The starting design is a 64-residue helical minibinder modelled against an esterase from Bacillota. All structures and binding outcomes here are computational estimates, and none has been measured.

Target sequence: MIAEGKHIYIYGEKGKAAPLIVMNTFQGNGSDVYSALCTIAEKELNLAVISDINWNEEMSPWECAPLYKNDSPYTGGADKYLDKLTGSIIPAIKAELGAEPEYTAIAGYSLGGLFAIYSLYRTDVFSRAVSASGSMWYPSFLEYAEKNNFGKMPSRVYFSLGDREARTRNALLSTVEDKTGKVYDQYKNKGIETTFEMNPGNHFKDADLRLAKGIAWILK

Starting design: MKSILKKMLKILENKGQQDMLKRLKRIINDDDDVDEDFEKIMDKLDDHTDDELKMVREMLKEFI

Co-folded model of the target and the binder:
């Protein structure tokens, strides 16, 4: 289906009150994530993959200088996209499903993982979240999370990283493990059910499996 | 993401971008010099006006 100029791919049996997991992706249809979920998840779900995201704009909470000299900047369009996501896209997904979900959760990889966590402060739509290799290094994000309240207190939040992700000469990216750990500690201290899983490899390894493991964990 | 990585590899191969192809393969295989390979790929992609190579540039940024 198409909503707000995005291709949307919906997986799982329709017409049930299963949990709805929303996942933003740059390109593709998320079939590899769903295939991995089918092998490890113990509960039924609907996975809705929203593709064709304007990545550096729609996943970023505020402007940020590029990480590398020749990169495109992050332009801070996440609030605008979240309005479309909650006001138009998710309602259209629910209409296509034909049943009210048990709950709605958000999942994402990398900058999409940052958006997933950021959304918990900006809307009350998501009761659970997955940040797989999420960009918790994002300038001022840890401070934002420390100073701001949730739109609604989430019940389960999953964090993961690859164990080589902080091994970088980039001064911001090298902070990712420390900053992810600090967001995780904050949530744990607030009584949110949460975990921080370290996976083997760099940022590029097993992204679909990392997402699937996080989604399977929040379904418990 | 696996399919996104495969698409990038295919585009780089089809466009004859052998240096970037080798570097991306090393990144995927979790070699120790990921920073250098990533920086070199981004630098080379910045010099291209080809629409598919511009797409590869955006795809790589998704992983940051």
């Amino acid at each position: 289906m198409i909503a707000e100029g995005k291709h949307i791919y919906i997986y799982g049996e329709k017409g049930k009150a299963a949990p709805l997991i929303v996942m933003n992706t740059f390109q593709g249809n998320g079939s590899d994530v769903y295939s991995a979920l089918c092998t490890i998840a113990e509960k039924e779900l609907n996975l809705a993959v929203i593709s064709d995201i304007n990545w550096n704009e729609e996943m970023s909470p505020w402007e940020c200088a590029p990480l590398y000299k020749n990169d495109s900047p992050y332009t801070g369009g996440a609030d605008k996209y979240l309005d479309k996501l909650t006001g138009s896209i998710i309602p259209a997904i629910k209409a296509e499903l034909g049943a009210e979900p048990e709950y709605t959760a958000i999942a994402g990889y990398s900058l999409g993982g940052l958006f997933a966590i950021y959304s918990l402060y900006r809307t009350d739509v998501f009761s659970r979240a997955v940040s797989a290799s999420g960009s918790m290094w994002y300038p001022s994000f840890l401070e934002y999370a420390e100073k701001n309240n949730f739109g609604k207190m989430p019940s389960r939040v999953y964090f993961s990283l690859g164990d080589r992700e902080a091994r970088t000469r980039n001064a911001l990216l090298s902070t990712v493990e420390d900053k992810t750990g600090k967001v995780y500690d904050q949530y744990k201290n607030k009584g949110i059910e949460t975990t921080f899983e370290m996976n083997p490899g760099n940022h590029f390894k097993d992204a679909d499996l990392r997402l699937a493991k996080g989604i399977a964990w929040i379904l418990k | 993401m696996k399919s996104i990585l495969k698409k990038m590899l295919k585009i780089l191969e089809n466009k004859g971008q052998q240096d970037m192809l080798k570097r991306l393969k090393r990144i995927i295989n979790d070699d120790d010099d990921v920073d250098e390979d990533f920086e070199k790929i981004m630098d080379k992609l910045d010099d291209h006006t080809d629409d598919e190579l511009k797409m590869v540039r955006e795809m790589l940024k998704e992983f940051i």

The binder's fourth helix and C-terminus lie against target Phe26, Trp55, Ser110 and His203. Its third helix runs past target Tyr68 and Thr168, and the acidic loop before it pairs with target Arg164. Binder Ile27, Phe38 and Phe63 gather around target Phe204, while the N-terminus meets target Asp208. Each candidate is made from, and compared with, the working design, meaning the best so far.

## Candidate 1: Glu58Tyr and Phe63Lys

I'd call Glu58Tyr with Phe63Lys a heavy loser for predicted binding. In helix 4, binder Glu58 originally rests against target Phe26, and binder Phe63 against target Phe204. The mutant cannot be placed reliably. Putting a charge where two aromatic rings met is a plausible cause, though the mutations are not tested separately.

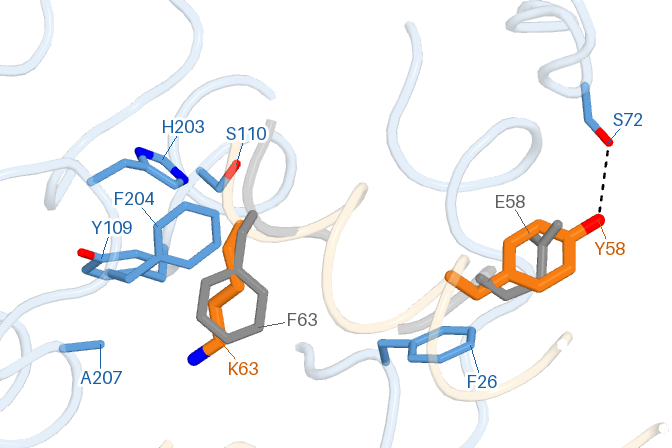
Phe63Lys and Glu58Tyr near target Phe26, His203 and Phe204, with old side chains gray, new ones orange and target residues blue. Only one of the repeated predictions is pictured each time, with dashes for its possible hydrogen bonds; some don't hold up in repeat predictions, and the text doesn't count them.

## Candidate 2: Ile27Met and Glu62Pro

The Ile27Met, Glu62Pro mutant should bind about as well as the working design, which stays. In helix 2, methionine preserves the contact with target Phe204 and the backbone hydrogen bond to target Asn202. In helix 4, proline still touches target Phe26 and Trp55 but loses the backbone bond to the latter. Largely preserved packing may explain the tolerance.

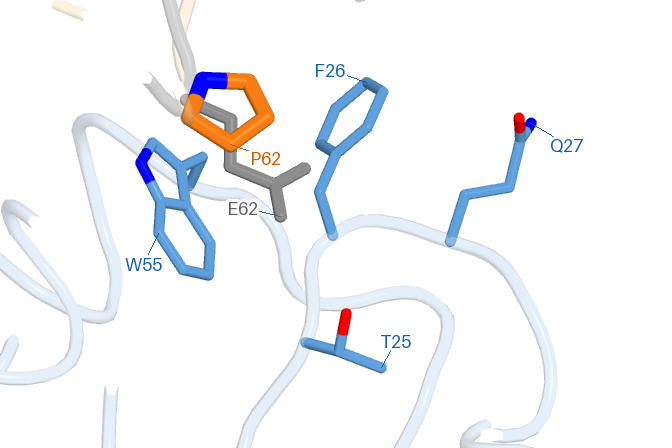
Glu62Pro beside target Phe26, Gln27 and Trp55.

## Candidate 3: Asp46Ala and Lys61Ala

The Asp46Ala, Lys61Ala variant roughly keeps its predicted affinity and is not adopted. Binder position 46, in helix 3, still meets target Asn70. Position 61, in helix 4, trades contact with target Asp71 for a backbone hydrogen bond to target Trp55. Neither of the removed charges appears essential.

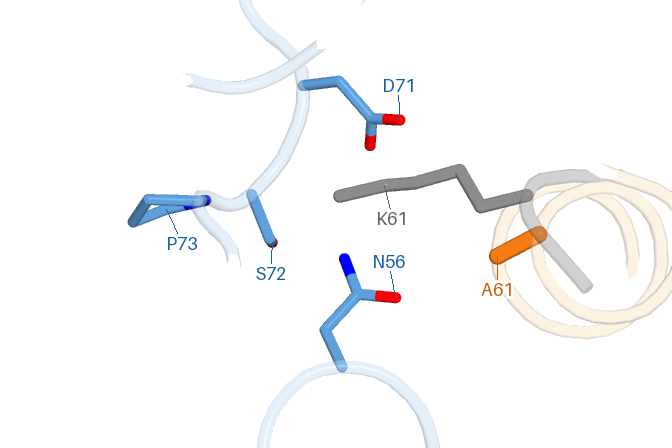
Lys61Ala near target Asn56 and Asp71.

## Candidate 4: Lys2Met and Ile4Thr

Note that Lys2Met with Ile4Thr is expected to leave the complex about as stable, so neither is kept. In helix 1, position 2 loses its backbone bond to target Asp208, and binder Met1 loosens too. Threonine hydrogen-bonds to target Gln27, which isoleucine simply leaned against. These gains and losses may cancel.

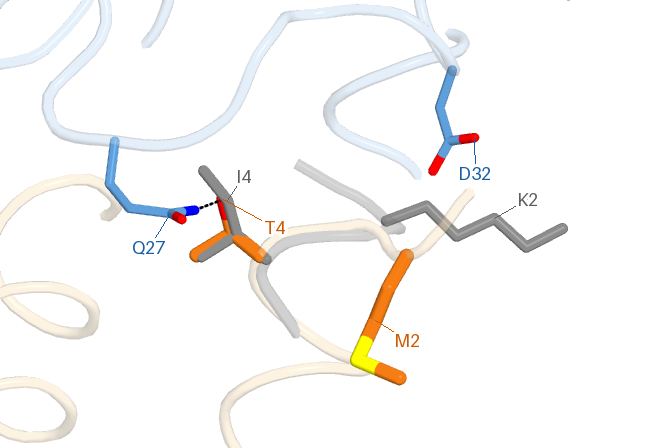
Lys2Met and Ile4Thr near target Gln27 and Asp32, with the old binder overlaid on the new pose.

## Candidate 5: Ile4Arg and Glu62Leu

With Ile4Arg and Glu62Leu in place, predicted binding falls. The original isoleucine touches target Gln27, and the glutamate lies against target Phe26 and Trp55. The mutant has no trustworthy modelled position, so contacts cannot explain the drop or assign it to either mutation.

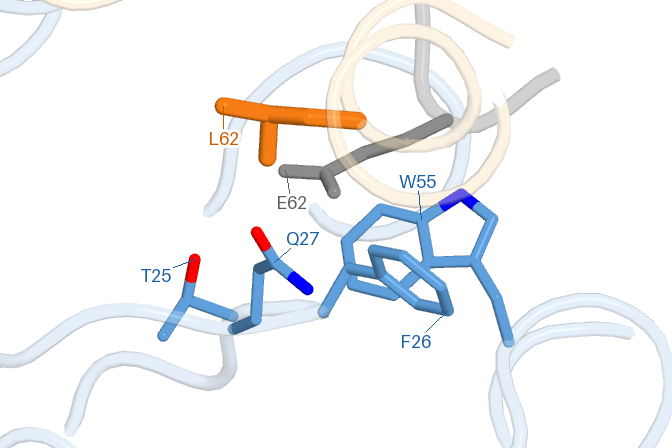
Glu62Leu beside target Phe26, Gln27 and Trp55.

## Candidate 6: Ile4Ser

I'd call Ile4Ser neutral for predicted binding, and the starting design remains the working design. Like threonine, serine replaces a packing contact with a hydrogen bond to target Gln27. That polar amide apparently has no need for a hydrophobic partner.

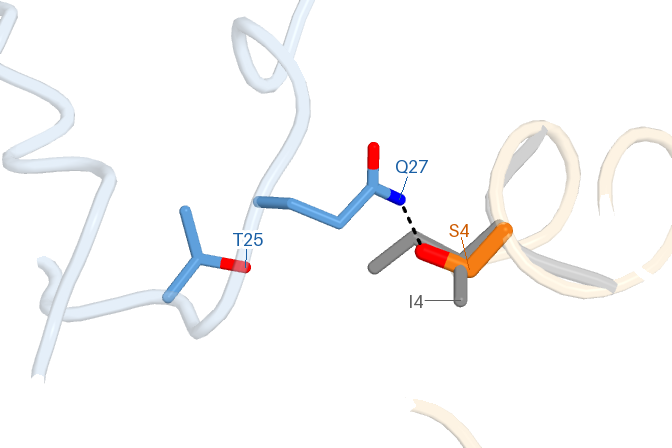
Ile4Ser next to target Thr25 and Gln27.

## Candidate 7: Glu39Leu and Phe63Asn

The Glu39Leu, Phe63Asn mutant is predicted to bind less avidly than the working design. Binder Glu39, in helix 3, originally contacts target Tyr68, but the mutant's placement is too uncertain to read new contacts. As in candidate 1, a polar residue replaces the ring facing target Phe204, which suggests that ring matters without clearing Glu39Leu.

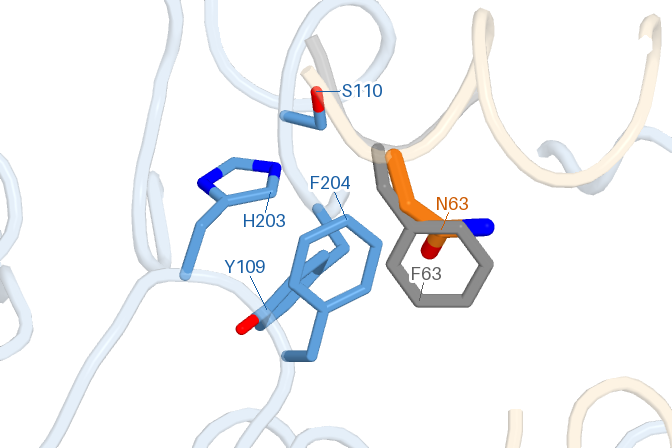
Phe63Asn among target Tyr109, Ser110, His203 and Phe204.

## Candidate 8: Asp35Phe

The Asp35Phe variant gains predicted affinity and becomes the working design. The aspartate in helix 3 hydrogen-bonds to target Thr168 and the backbone of target Arg169. Phenylalanine instead settles against target Leu67, Tyr68 and Leu173, and covering this hydrophobic patch probably outweighs the lost bonds. The neighbouring loop may help as well: binder Asp32 gains a salt bridge, and Asp33 a backbone hydrogen bond, with target Arg167.

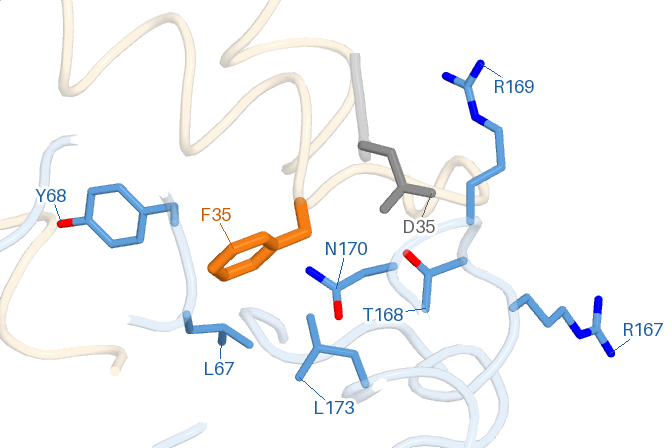
Asp35Phe with target Leu67, Tyr68, Thr168, Arg169 and Leu173.

## Candidate 9: Ile27Phe and Glu58Gln

Ile27Phe with Glu58Gln is expected to weaken the complex greatly. Binder position 27 still engages target Asn202 and Phe204, and position 58 still only grazes target Phe26 and Gln27, so the local contacts do not explain it. Elsewhere, binder Glu62 loses its bond to target Gly28 and binder Ile64 leaves target Tyr68, hinting at a disturbed C-terminus.

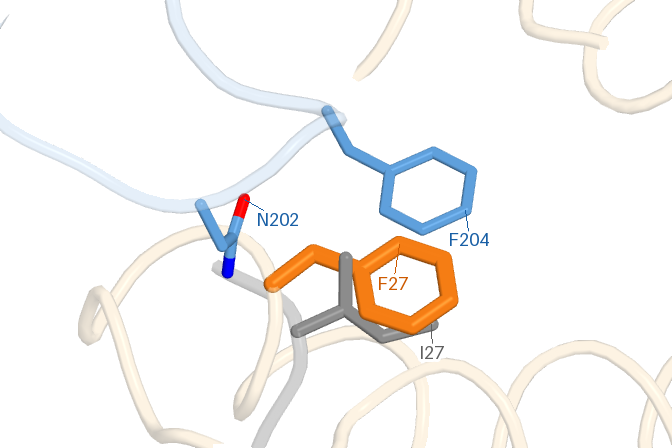
Ile27Phe beside target Asn202 and Phe204.

## Candidate 10: Asp30Thr and Lys61Ile

With Asp30Thr and Lys61Ile in place, computed binding falls sharply. Binder loop residue 30 loses its salt bridge to target Lys205. Position 61 gives up target Phe26 and a salt bridge to target Asp71 for contact with target Trp55. Binder Asp32 also parts from target Arg164 and Arg167, although binder Asp31 picks up the freed lysine. Since alanine was tolerated at 61 earlier, disrupted charge pairing in the loop is a reasonable suspect.

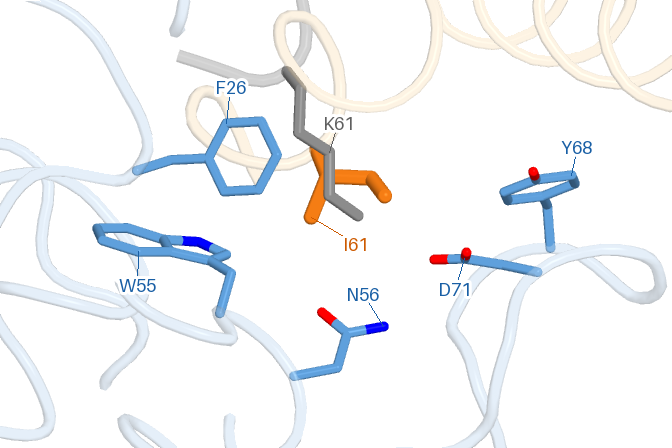
Lys61Ile near target Phe26, Trp55 and Asp71.

## Candidate 11: Met1Ile and Asp33Thr

I'd call Met1Ile with Asp33Thr a loser for predicted binding, by a wide margin. The N-terminal isoleucine retains contact with target Ala207 and a backbone bond to target Asp208. In the loop, aspartate hydrogen-bonds along target Arg167, Thr168 and Arg169 and forms a salt bridge with the last, whereas threonine holds no lasting contact. Losing an acid beside these arginines probably does most of the damage.

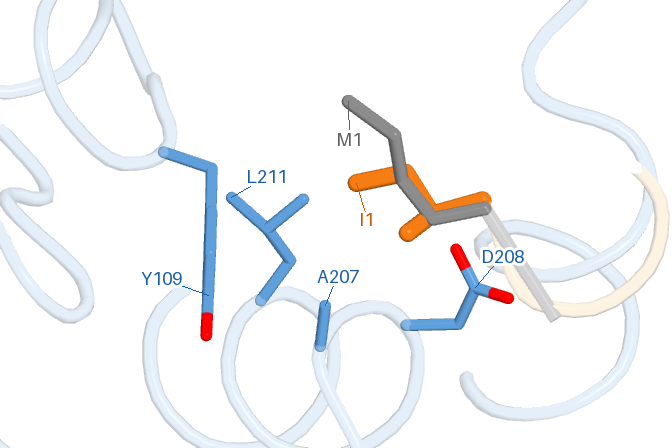
Met1Ile near target Tyr109, Ala207 and Asp208, with the old binder overlaid on the new pose.

## Candidate 12: Phe35Leu and Phe63Ile

The Phe35Leu, Phe63Ile mutant is expected to bind far less avidly than the working design. It removes the rings facing target Leu67, Tyr68 and Leu173 at one site and target Phe204 and Ala207 at the other, and no dependable arrangement emerges. Both replacements are hydrophobic, so ring size or shape seems to matter in at least one place.

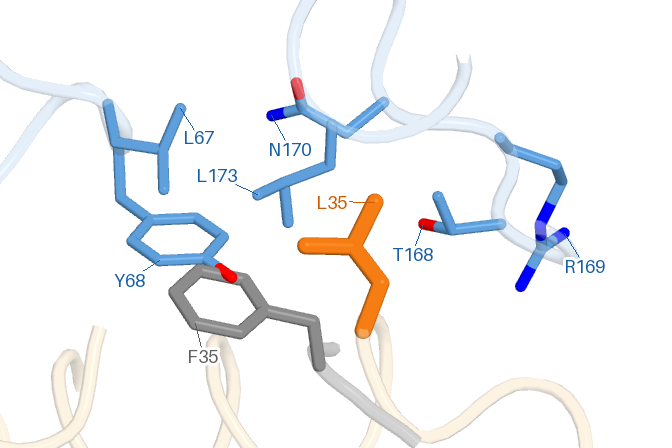
Phe35Leu among target Leu67, Tyr68 and Leu173.

## Candidate 13: Asp43Tyr and Asp46Asn

The Asp43Tyr, Asp46Asn variant gains modelled affinity, and both helix 3 mutations join the working design. Tyrosine keeps the aspartate's contact with target Asn70 but not its hydrogen bond, while position 46 loses its faint touch on the same residue. The contacts do not account for the gain. Less negative charge near target Asp71 is one possibility, though removing Asp46 in candidate 3 brought no benefit.

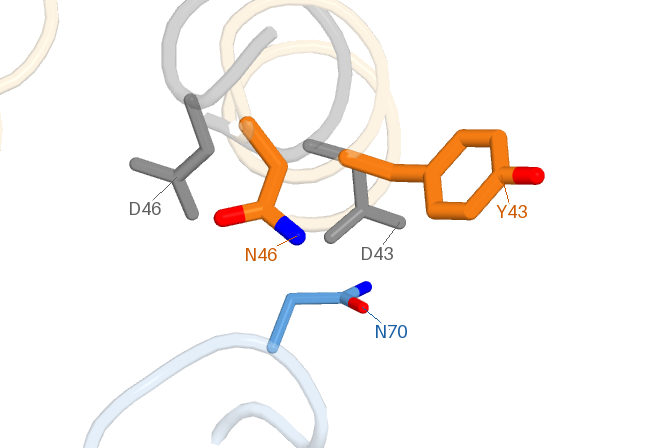
Asp43Tyr and Asp46Asn beside target Asn70.

## Candidate 14: Phe38Tyr and Glu58Met

Note that Phe38Tyr with Glu58Met is expected to weaken the complex severely. In helix 3, phenylalanine spans target Tyr68 and Phe204, but tyrosine keeps only the latter. Methionine adds target Gln27 to the existing contact with target Phe26, while binder Glu39 lets go of target Lys69. The added hydroxyl may fit poorly between the rings, though methionine could also be responsible.

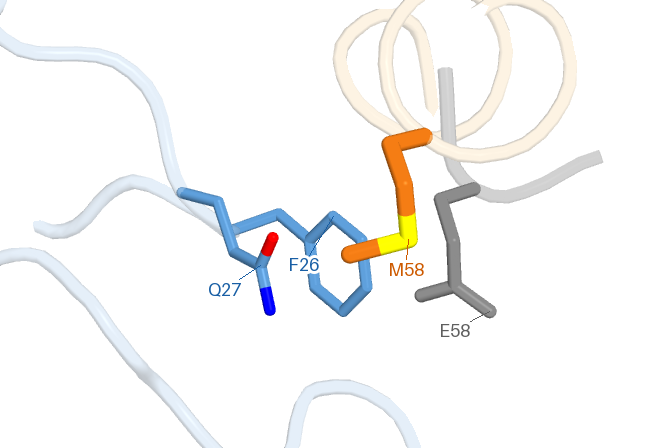
Glu58Met next to target Phe26 and Gln27.

## Candidate 15: Val34Ala and Glu58Ala

With Val34Ala and Glu58Ala in place, predicted binding rises, and both are carried forward. In helix 3, alanine reaches target Asn202 as well as valine's partner, target Phe204. Binder Ala58 only brushes target Phe26 and Gln27, while binder Lys61 gains target Trp55 and binder Glu62 bonds to the target Phe26 backbone. Smaller side chains may let their neighbours sit closer, but neither mutation can be credited alone.

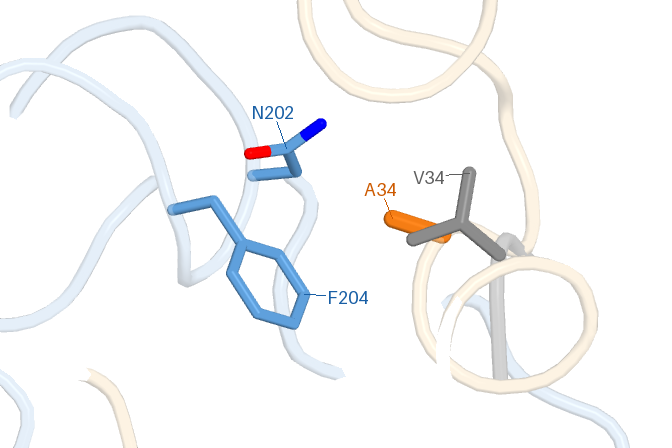
Val34Ala beside target Asn202 and Phe204.

## Candidate 16: Ile27Leu and Phe35Ile

I'd call Ile27Leu with Phe35Ile a major loser for computed binding. Leucine preserves the contacts with target Asn202 and Phe204. Isoleucine at 35 reaches only target Leu173, abandoning target Leu67, Tyr68 and Asn170, and binder Asp33 loses hydrogen bonds nearby. The shorter, branched side chain probably cannot span the patch.

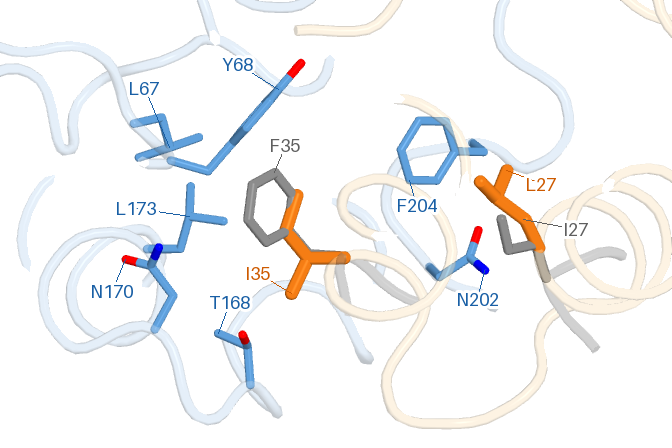
Phe35Ile and Ile27Leu with target Leu67, Tyr68, Leu173, Asn202 and Phe204.

## The resulting design

Candidate 15 is the best overall, and its predicted binding is far better than the starting design's. It carries Val34Ala, Asp35Phe, Asp43Tyr, Asp46Asn and Glu58Ala.

Final sequence: MKSILKKMLKILENKGQQDMLKRLKRIINDDDDAFEDFEKIMYKLNDHTDDELKMVRAMLKEFI

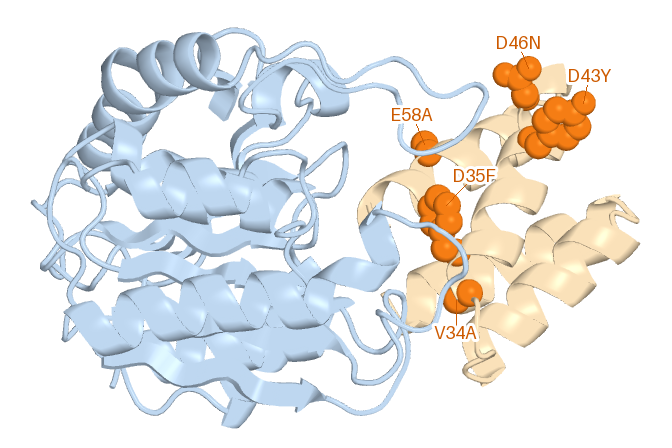
The final complex, with the target pale blue, the binder pale orange and side chains that differ from the start as orange spheres.

## What this target wants

The predictions favor phenylalanine at binder position 35, covering target Leu67, Tyr68 and Leu173, the only gain traced to a single mutation. Paired mutations also support keeping binder Phe38 and Phe63 around target Phe204, and an acidic loop, with binder Asp30 and Asp32 facing target Arg164 and binder Asp33 along target Thr168 and Arg169.

Within the binder, they favor alanines together at 34 and 58, and tyrosine at 43 with asparagine at 46, while position 4 accepts small polar residues. They argue against replacing the rings at 35 and 63, even with aliphatic groups, and against neutralizing the loop. More tentatively, they disfavor a hydroxyl on the ring at 38, an aromatic residue at 27 and larger uncharged side chains at 58.